# Reading an antibody interface with a HEPN domain protein, edit by edit

The target was a HEPN domain-containing protein from Nitrospirota, and the sequence used may represent just one domain of it. The binding site combined a largely hydrophobic patch of helix and loop residues with an acidic, proline-rich tail.

Target sequence: MTDEAIPKEIARALEVLGLTLPVTTEDLERAKRVQLYTWNPARYANLTNNPKKYMEAYKKAEEMTSLVEASYALLCAVLVPDDTPDNSSPL

Starting antibody Fv: VH: QVQLVQSGAEVKKPGASVKVSCKASGYSIGYFFYHWVRQAPGQGLEWMGRIQGLIGETKYAPRLQDRVTMTRDTSTSTVYMELSSLRSEDTAVYYCARSQQGKLDYWGQGTTVTVSS VL: DVVMTQSPLSLPVTLGQPASISCKSSQSLLASDGKNKLNWFQQRPGQSPRRLIYWGSNRASGVPDRFSGSGSGTDFTLKISRVEAEDVGVYYCMQRIQSPYTFGQGTRLEIK

Here is the predicted structure of the unmutated complex.
């Protein structure tokens, strides 16, 4: 039986973090760290000396960083039980 | 508007089982945990367990874990609690409550279960 | 299991006067995220419980500002600055730091 009606916002958050269910708390934290490193705006400072392309890459990186943080926050709120001592515990 | 509507009152004999439903309206149950809390006549509140609406992961109170089963049906936005091997001390009002980040924000109207010979 | 102890268990109050309810836990409710995992609920006669306070001191939406929560760790207090007739009922604290979640015994507030 495939009742996979994952709510749209949860599905998007999983995609942003590169995750599929099932996930652990550790998987969530690791994915956040990986994605924040990937989209770190400072990493784009040395990729081009074209000011317009730099500005576009930097803006994209900031947008993705916000999205990663929001996606992580949503998935924690939805999936992490209240009785977990911290967000790094298994789900 | 968020509402949790529970199934109607039940009268059971000792040894039977009861299954109480809790239907959510206005949103997907996949975003939340659902808790079951019961209250015997004239008594306080007892937490029975919780279920995550999307993945169906459950946690039960140790005193009840061999008799309670919680399930959900995302297509009907309904969570269920089934209690087996009923005893007279299981006579109570059974509540479902929605939770996100521990804020048990919305409670159902309660379902009276009476266990008597 | 975390034991939650409320006092008083019965609280007769004159209309318009303040009321104070204590809740003590057998272990700290302060989590690593800096939040106290303590809720307060009100149950009016014949009704389901309703949320009042979460995280020890945060008033839930729609709750009058005469209700306030304070405390941290093991000692928590719910205060009503001026009791109104609609405040009659039973008040419960609940911990959610660990499973099983547990409630205090309840404090019955009555108008004398």
């Amino acid at each position: 039986m495939t009742d996979e009606a994952i709510p749209k916002e949860i599905a998007r958050a999983l995609e942003v973090l590169g995750l599929t269910l099932p996930v652990t708390t550790e998987d969530l934290e690791r994915a956040k760290r990986v994605q924040l490193y990937t989209w770190n705006p400072a990493r784009y400072a040395n990729l081009t000396n074209n000011p317009k392309k730099y500005m576009e890459a930097y803006k994209k990186a900031e947008e993705m960083t916000s999205l990663v943080e929001a996606s992580y926050a949503l998935l924690c709120a939805v999936l992490v039980p209240d009785d977990t001592p911290d967000n790094s515990s298994p789900l | 508007q968020v509402q949790l509507v529970q199934s109607g009152a039940e009268v059971k004999k000792p040894g039977a089982s009861v299954k109480v439903s809790c239907k959510a309206s206005g949103y997907s149950i996949g975003y939340f945990f659902y808790h079951w809390v019961r209250q015997a006549p004239g008594q306080g509140l007892e937490w029975m367990g919780r279920i995550q609406g999307l993945i169906g992961e459950t946690k039960y109170a140790p005193r009840l874990q061999d008799r309670v089963t919680m399930t959900r049906d995302t297509s009907t936005s309904t969570v269920y609690m089934e209690l087996s091997s009923l005893r007279s001390e299981d006579t109570a009002v059974y509540y479902c409550a929605r939770s996100q980040q521990g804020k048990l924000d919305y409670w159902g109207q309660g379902t009276t279960v009476t266990v008597s010979s | 299991d975390v034991v939650m102890t409320q006092s008083p268990l019965s609280l007769p109050v004159t209309l318009g006067q303040p009321a104070s309810i204590s809740c003590k836990s057998s272990q700290s409710l302060l989590a690593s995220d800096g939040k106290n995992k303590l809720n307060w609920f009100q149950q009016r006669p014949g009704q389901s419980p309703r949320r009042l306070i979460y995280w020890g001191s945060n008033r839930a939406s729609g709750v009058p500002d005469r209700f306030s929560g304070s405390g941290s760790g093991t000692d928590f207090t719910l205060k009503i600055s001026r009791v109104e007739a609609e405040d009659v009922g039973v008040y419960y604290c609940m911990q959610r730091i660990q499973s099983p979640y547990t409630f205090g015994q309840g404090t019955r507030l009555e108008i004398k």

Antibody residues carry H: for the heavy chain or L: for the light chain, and target residues have no prefix. Numbering runs sequentially along each chain. All structures and effects described here came from computational prediction and assessment of the interface, with nothing measured experimentally.

In the starting model, H:Tyr31, H:Phe33, H:Leu54 and H:Ile55 covered nonpolar target residues, including Pro7, Ile10, Leu21 and Leu79. At the tail, H:Arg50 formed a salt bridge with Asp83, as did L:Arg96 with Asp82. Each variant was built on and compared with the baseline, meaning the best design up to that point.

## 1. H:S28M/L:Y101P

The pair H:S28M/L:Y101P was predicted to impair binding. H:Ser28 had only grazed Pro7, while L:Tyr101 had rested against Asp83. The variant could not be placed reliably on the target, so its new contacts were unknown. Proline removes the aromatic ring and constrains the backbone, a plausible cost in CDR-L3, but neither edit was tested alone.

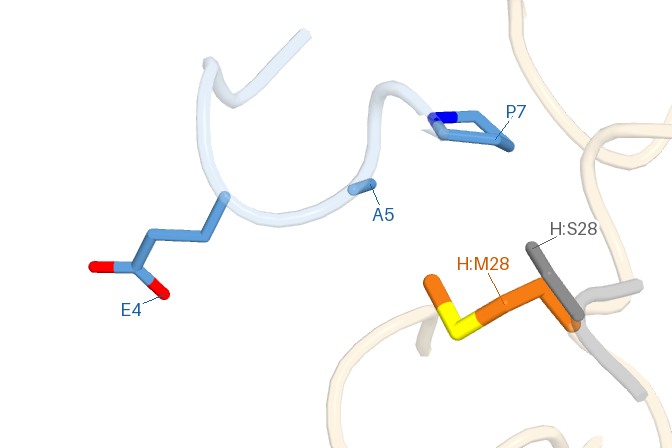
H:S28M near Glu4, Ala5 and Pro7, with the old side chain in gray, the new one in orange and target residues in blue. Dashes in these pictures mark polar contacts in a single prediction; only those that persist from model to model count as bonds in the text.

## 2. H:R50L/L:I97V

Combining H:R50L with L:I97V was predicted to impair binding. H:Arg50 had lain against Pro81 and paired with Asp83, which L:Ile97 only brushed. No dependable binding arrangement emerged afterward. Leucine cannot replace arginine's positive charge, making the missing salt bridge a reasonable suspect, although the valine may have contributed.

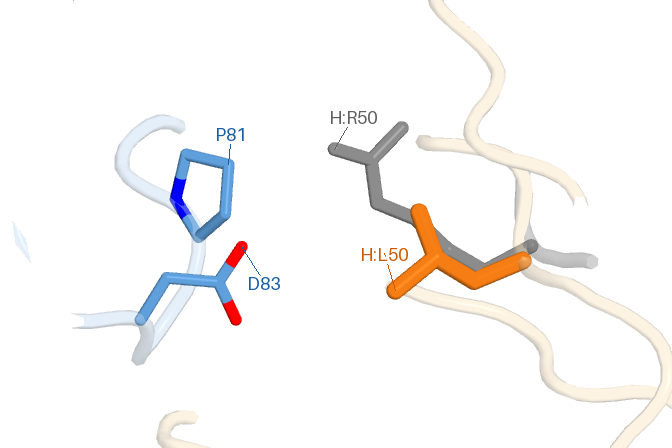
H:R50L beside target residues Pro81 and Asp83.

## 3. L:S32T

With L:S32T, predicted binding was essentially unchanged, and the starting design remained the baseline. The CDR-L1 serine had made no consistent contact, and threonine only just reached Asp86. An extra methyl group at the rim apparently mattered little.

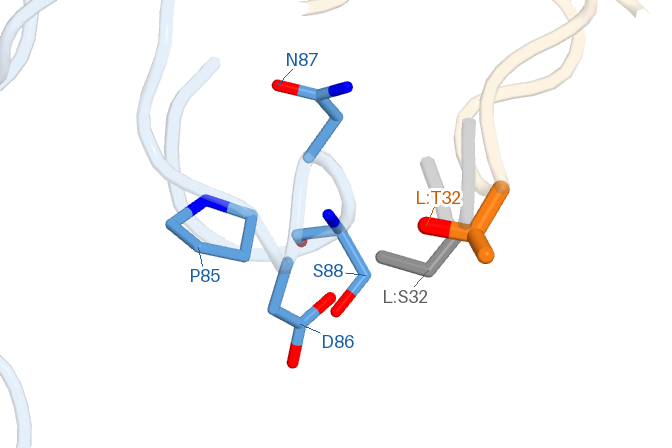
L:S32T alongside the target's Pro85, Asp86, Asn87 and Ser88.

## 4. L:R96H

The edit L:R96H was predicted to improve binding and entered the baseline. In CDR-L3, arginine's salt bridge to Asp82 gave way to a hydrogen bond from histidine. Elsewhere, H:Ile55 lost its contact with Leu79. Those changes alone did not explain the gain, though a compact polar side chain may fit beside Asp82 more easily than a long, charged one.

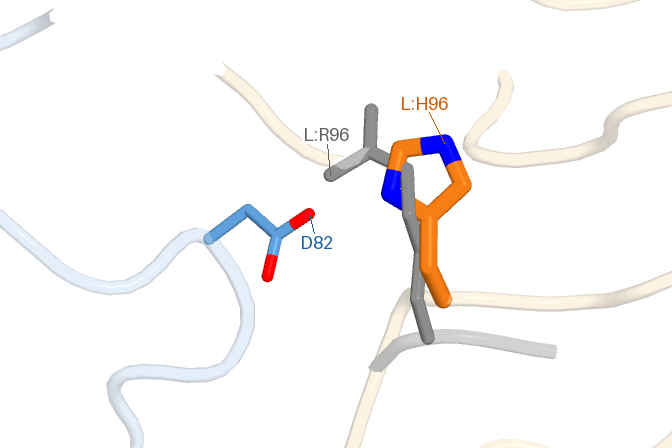
L:R96H next to the target's Asp82.

## 5. H:Q101I/L:H96N

Together, H:Q101I/L:H96N were predicted to impair binding. Isoleucine in CDR-H3 met Ala77 as glutamine had, and asparagine preserved the hydrogen bond to Asp82. The visible loss lay elsewhere, between H:Ile55 and Leu91. Keeping the same partners at the edited positions was evidently not enough, but the contacts did not reveal which edit was responsible.

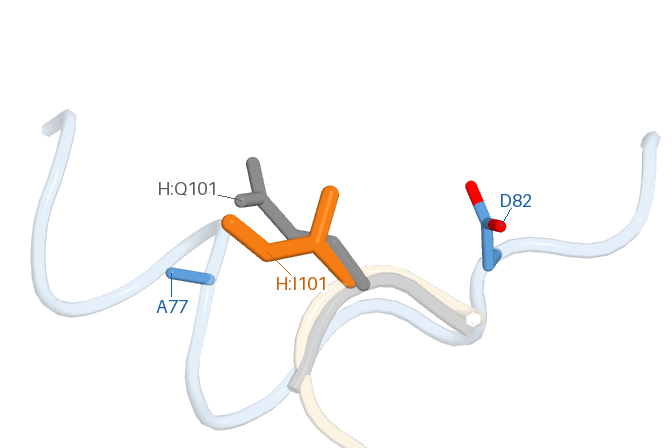
H:Q101I with target residues Ala77 and Asp82.

## 6. H:F33L

On its own, H:F33L was predicted to impair binding severely. The CDR-H1 phenylalanine had spanned Leu79, Val80 and Pro81, where the target's helix runs into its tail. With leucine, the model settled on no trustworthy placement. Since both residues are hydrophobic, the ring's broad, flat shape was probably what suited this surface.

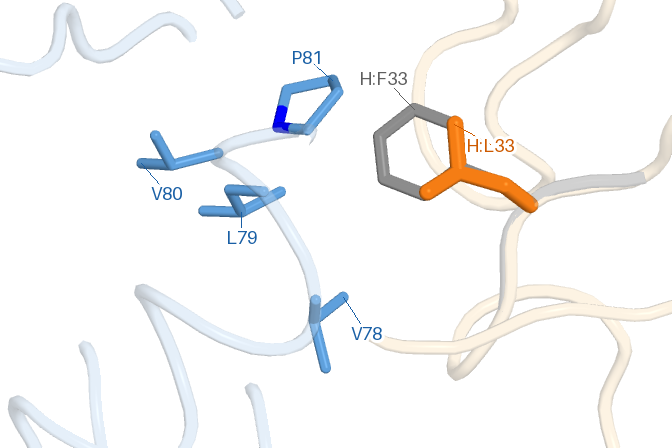
H:F33L facing the target's Val78, Leu79, Val80 and Pro81.

## 7. H:G30A

Introducing H:G30A made little difference to predicted binding, so the baseline kept glycine. That residue had skimmed Pro7, Ile10 and Val78, whereas alanine sat against Pro7. H:Ile55 also regained Leu79. There appeared to be room for a methyl group, though the added packing brought no clear benefit.

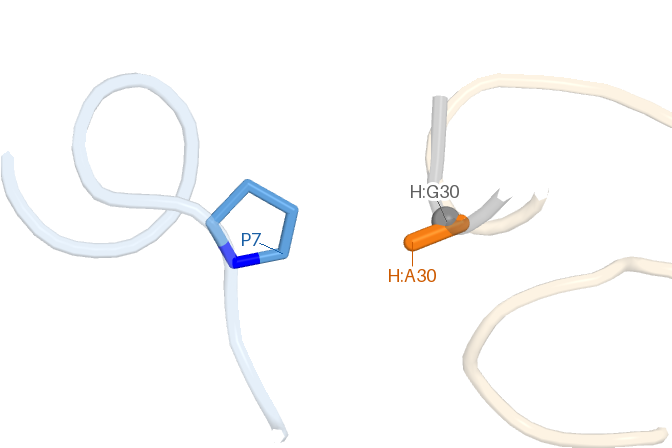
H:G30A beside the target's Pro7.

## 8. H:Q52N

The edit H:Q52N was predicted to leave binding about the same and was not retained. Asparagine maintained glutamine's hydrogen bond to the Val78 backbone, while H:Leu54 picked up Val78 and H:Ile55 picked up Leu79. Either length of amide side chain seemed able to serve this CDR-H2 position.

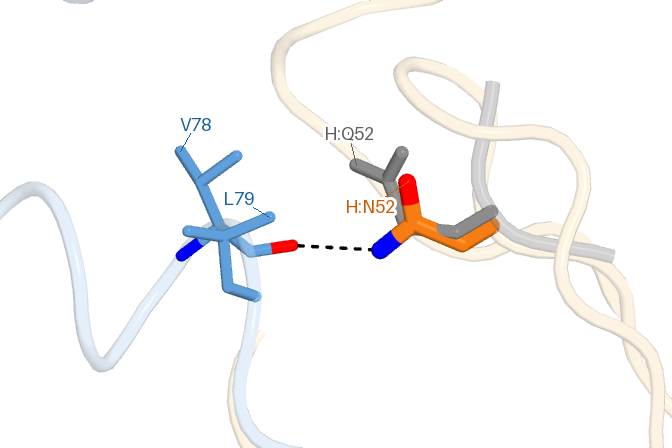
H:Q52N near target residues Val78 and Leu79.

## 9. H:I55Q

Binding was predicted to improve with H:I55Q, which was carried forward. Isoleucine had leaned on Leu91 at the tip of the tail. Glutamine instead lay against Leu21, Pro22 and Leu79 and hydrogen bonded to the backbone of Val23.

Its CDR-H2 neighbors adjusted too. H:Gln52 moved its hydrogen bond from the backbone of Val78 to that of Leu79 and packed against that residue, while H:Leu54 exchanged Ile6 for Leu79. Glutamine probably suited the spot because its methylene groups could cover nonpolar surface while its amide reached exposed backbone.

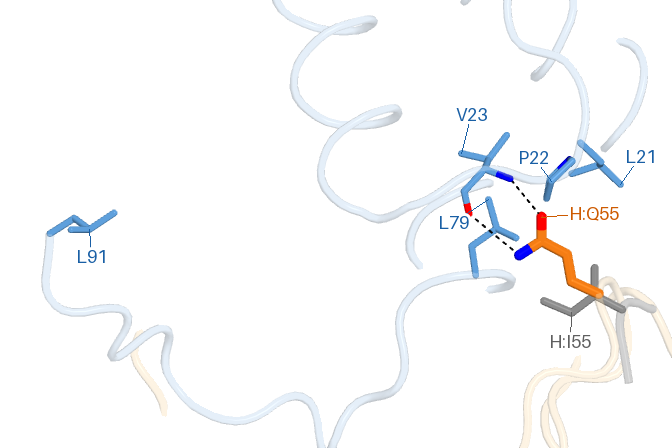
H:I55Q among the target's Leu21, Pro22, Val23, Leu79 and Leu91.

## 10. H:F33I

The H:F33I edit was predicted to impair binding. Isoleucine held on to Pro81 but no longer reached Leu79 or Val80. Taken with the leucine variant, this suggested that a smaller, branched side chain could not reproduce the coverage of the phenylalanine ring.

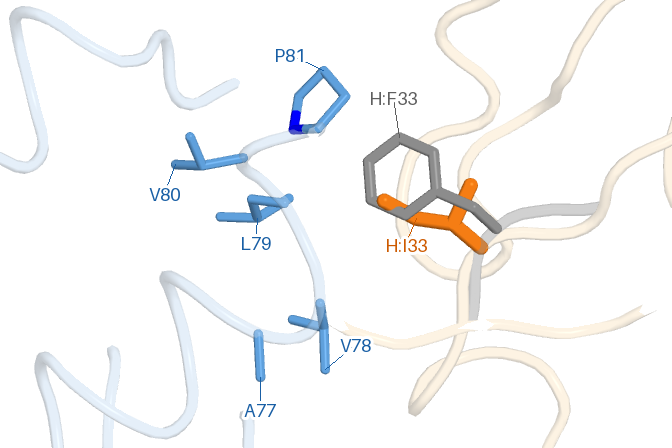
H:F33I along the target stretch from Ala77 to Pro81.

## 11. H:G30A/L:S99T

Pairing H:G30A with L:S99T was predicted to improve binding, and both joined the baseline. Alanine settled against Pro7, replacing glycine's faint contacts with Ile10 and Val78. L:Thr99 touched Asp83 more lightly than serine had, but nearby L:Tyr101 gained a hydrogen bond to that aspartate.

The threonine may have helped position CDR-L3. However, H:G30A had been neutral on an earlier baseline and L:S99T was never tried alone, so the gain could only be assigned to the pair.

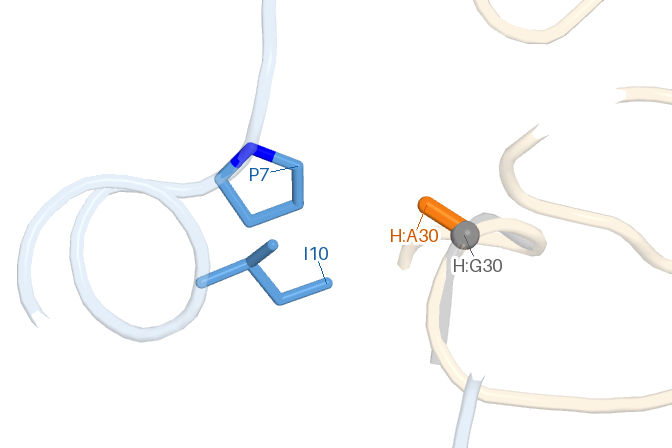
H:G30A with target residues Pro7 and Ile10.

## 12. H:L104F/L:A31S

The combination H:L104F/L:A31S was predicted to improve binding and became the baseline. Neither original residue had touched the target consistently, and the replacements made only glancing contact, H:Phe104 with Asp82 and L:Ser31 with Pro85.

More happened around them. H:Gln101 gained packing against Ala77, while L:Asp33 met Pro85 and hydrogen bonded to the Asp86 backbone. One or both edits may therefore have acted indirectly, by adjusting how CDR-H3 and CDR-L1 presented other residues.

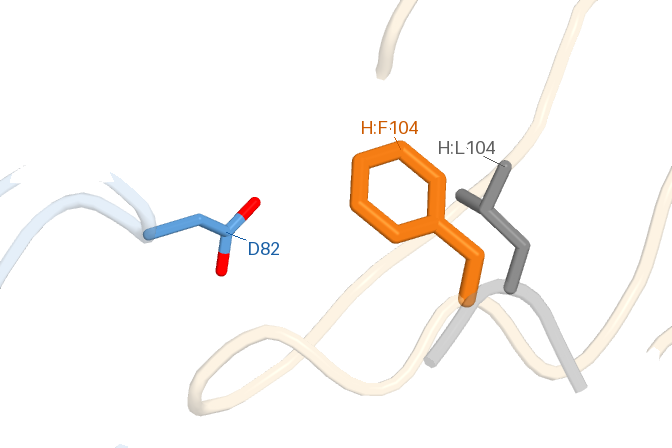
H:L104F near the target's Asp82.

## 13. H:Q55F

Making H:Q55F was predicted to impair binding sharply. Phenylalanine still touched Leu21 and Leu79 but gave up Pro22 and the hydrogen bond to the Val23 backbone. H:Gln52 also lost its packing against Leu79, and H:Leu54 came away from Leu21 and Leu79.

Like isoleucine, phenylalanine has no side-chain group to bond with that backbone. Its bulk may also have pushed the neighboring residues off the surface.

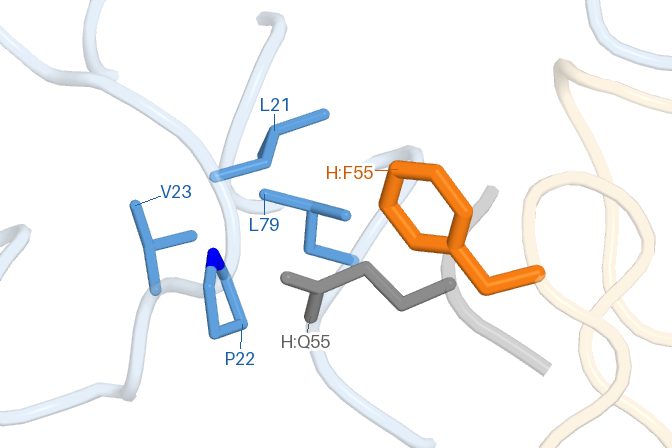
H:Q55F beside the target's Leu21, Pro22, Val23 and Leu79.

## 14. H:G102A

Predicted binding held roughly steady with H:G102A, which was not carried forward. The hydrogen bond to Asp82 came from this residue's backbone and survived the edit. Elsewhere, L:Lys35 gained a bond to the Asp86 backbone and L:Thr99 packed against Asp83, while Asp82 lost its bond with H:His35 and its packing with L:Tyr101. The gains and losses may have offset each other.

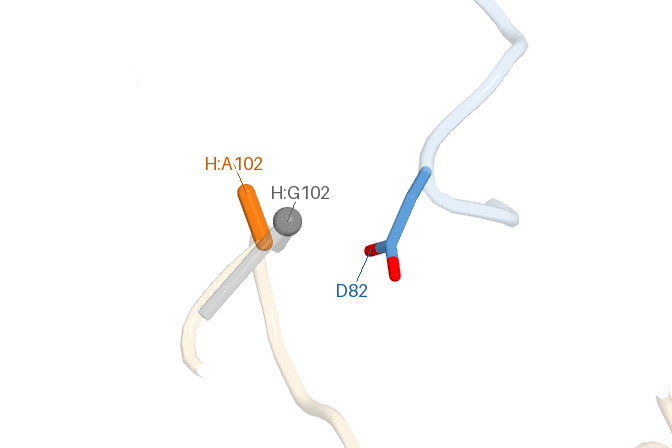
H:G102A next to target residue Asp82.

## 15. H:Y31F/L:K35H

The edits H:Y31F/L:K35H were predicted to have little net effect on binding, leaving the baseline as it was. Phenylalanine lost tyrosine's hydrogen bond to Glu9 but retained Pro7, Ile10, Leu74 and Val78, hinting that the ring mattered more than the hydroxyl. In CDR-L1, histidine kept lysine's packing against Ser89 and its bond to that residue's backbone, dropped the bond to the Pro90 backbone and added contact with Leu91.

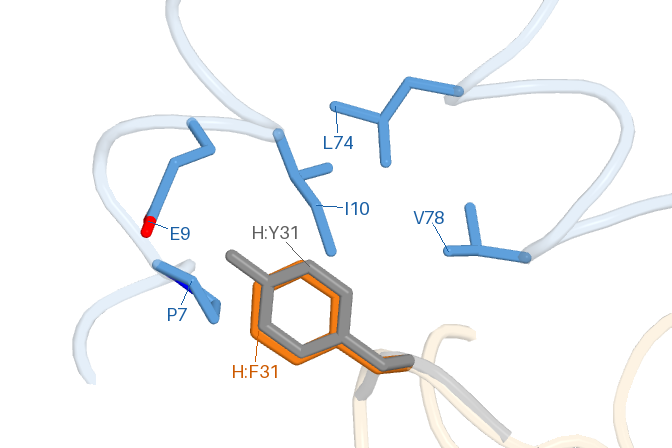
H:Y31F among the target's Pro7, Glu9, Ile10, Leu74 and Val78.

## 16. H:R50G/H:G102A

Joining H:R50G to H:G102A was predicted to impair binding greatly. Glycine offered no lasting contact in place of arginine's packing against Pro81 and salt bridge to Asp83. H:Ala102 touched Asp82 without the earlier backbone hydrogen bond, and the antibody shifted on the target.

Asp82 also lost its bonds with H:His35 and H:Ser99, and H:Gln55 left Pro22. A new salt bridge from L:Lys37 to Asp82 and contact between H:Phe33 and Val78 did not compensate. Because H:G102A alone had been neutral on this baseline, removing the arginine was the likely cause, perhaps compounded by the alanine.

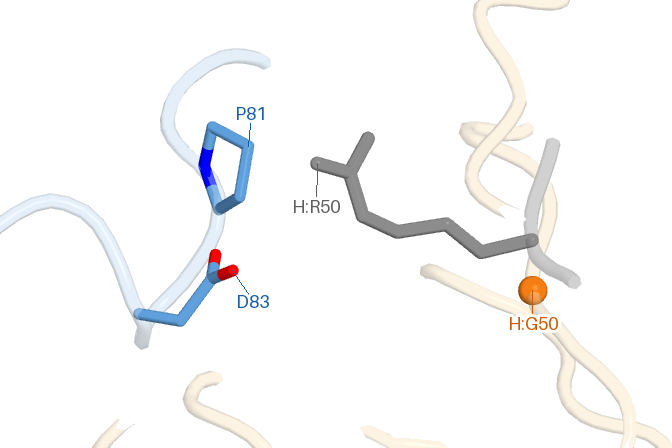
H:R50G with the target's Pro81 and Asp83.

## 17. L:K35N

After L:K35N, predicted binding was much as before, and the baseline stood. Lysine had rested on Ser89 and hydrogen bonded to the backbones of Ser89 and Pro90, while asparagine merely brushed Ser89. Bonds this far along the tail may be worth little, possibly because the end of the chain is mobile and exposed to water.

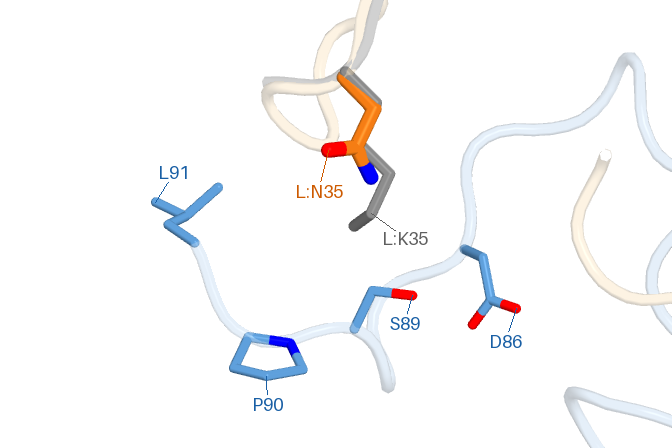
L:K35N near target residues Asp86, Ser89, Pro90 and Leu91.

## 18. H:A30F/H:Q100L

Applied together, H:A30F/H:Q100L were predicted to impair binding. Phenylalanine kept alanine's contact with Pro7 and extended to Glu4 and Ile6. Leucine met Ala77 as glutamine had, and L:Asp33 gained packing against Asp86. These broader contacts did not explain the decline. Crowding by the ring or loss of the glutamine's polar group could have contributed, but the edits were not separated.

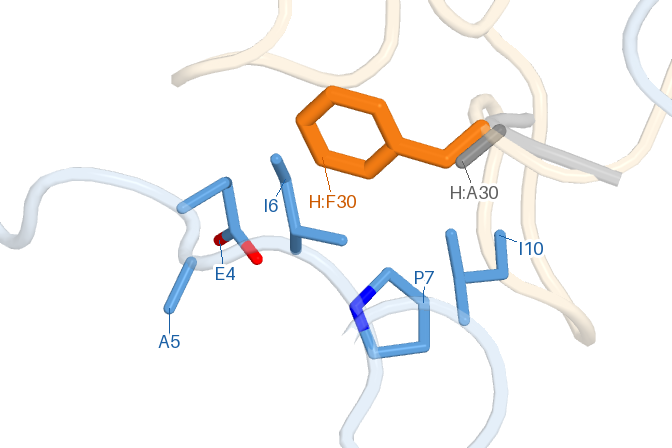
H:A30F alongside the target's Glu4, Ala5, Ile6, Pro7 and Ile10.

## The resulting design

Variant 12 was the best overall and was predicted to bind far better than the starting design. It carried H:G30A/H:I55Q/H:L104F in the heavy chain and L:A31S/L:R96H/L:S99T in the light chain, and its interface was modelled with confidence.

Final sequence: VH: QVQLVQSGAEVKKPGASVKVSCKASGYSIAYFFYHWVRQAPGQGLEWMGRIQGLQGETKYAPRLQDRVTMTRDTSTSTVYMELSSLRSEDTAVYYCARSQQGKFDYWGQGTTVTVSS VL: DVVMTQSPLSLPVTLGQPASISCKSSQSLLSSDGKNKLNWFQQRPGQSPRRLIYWGSNRASGVPDRFSGSGSGTDFTLKISRVEAEDVGVYYCMQHIQTPYTFGQGTRLEIK

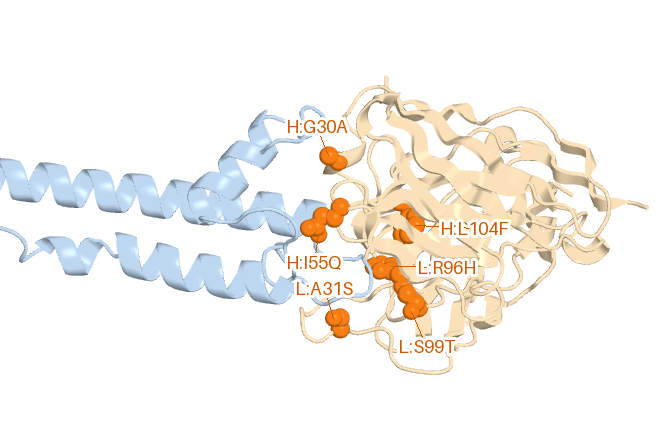
The whole final complex, with the target in pale blue, the antibody in pale orange and side chains that differ from the start as orange spheres.

## What this target wants from a binder

On the hydrophobic patch, the predictions favored aromatic coverage: H:Phe33 across Leu79, Val80 and Pro81, with tyrosine or phenylalanine at H:31 over Pro7, Ile10, Leu74 and Val78. Beside the nonpolar H:Leu54, they preferred glutamine at H:55, which combined packing with a bond to the Val23 backbone. A small residue fitted H:30, and either amide was tolerated at H:52.

At the acidic tail, the models favored H:Arg50 and L:Tyr101 against Asp83. Around Asp82 they favored hydrogen bonding, supplied by H:His35, H:Ser99, the H:Gly102 backbone and L:His96, where histidine outperformed arginine. H:Phe104, L:Ser31 and L:Thr99 belonged to favorable pairs despite making little direct contact, while the bonds from L:Lys35 to the end of the tail appeared dispensable.

The predictions argued against leucine or isoleucine at H:33, a purely hydrophobic side chain at H:55 and removal of H:Arg50. Proline at L:101 and a bulky ring at H:30 also looked risky, although each appeared only alongside another edit.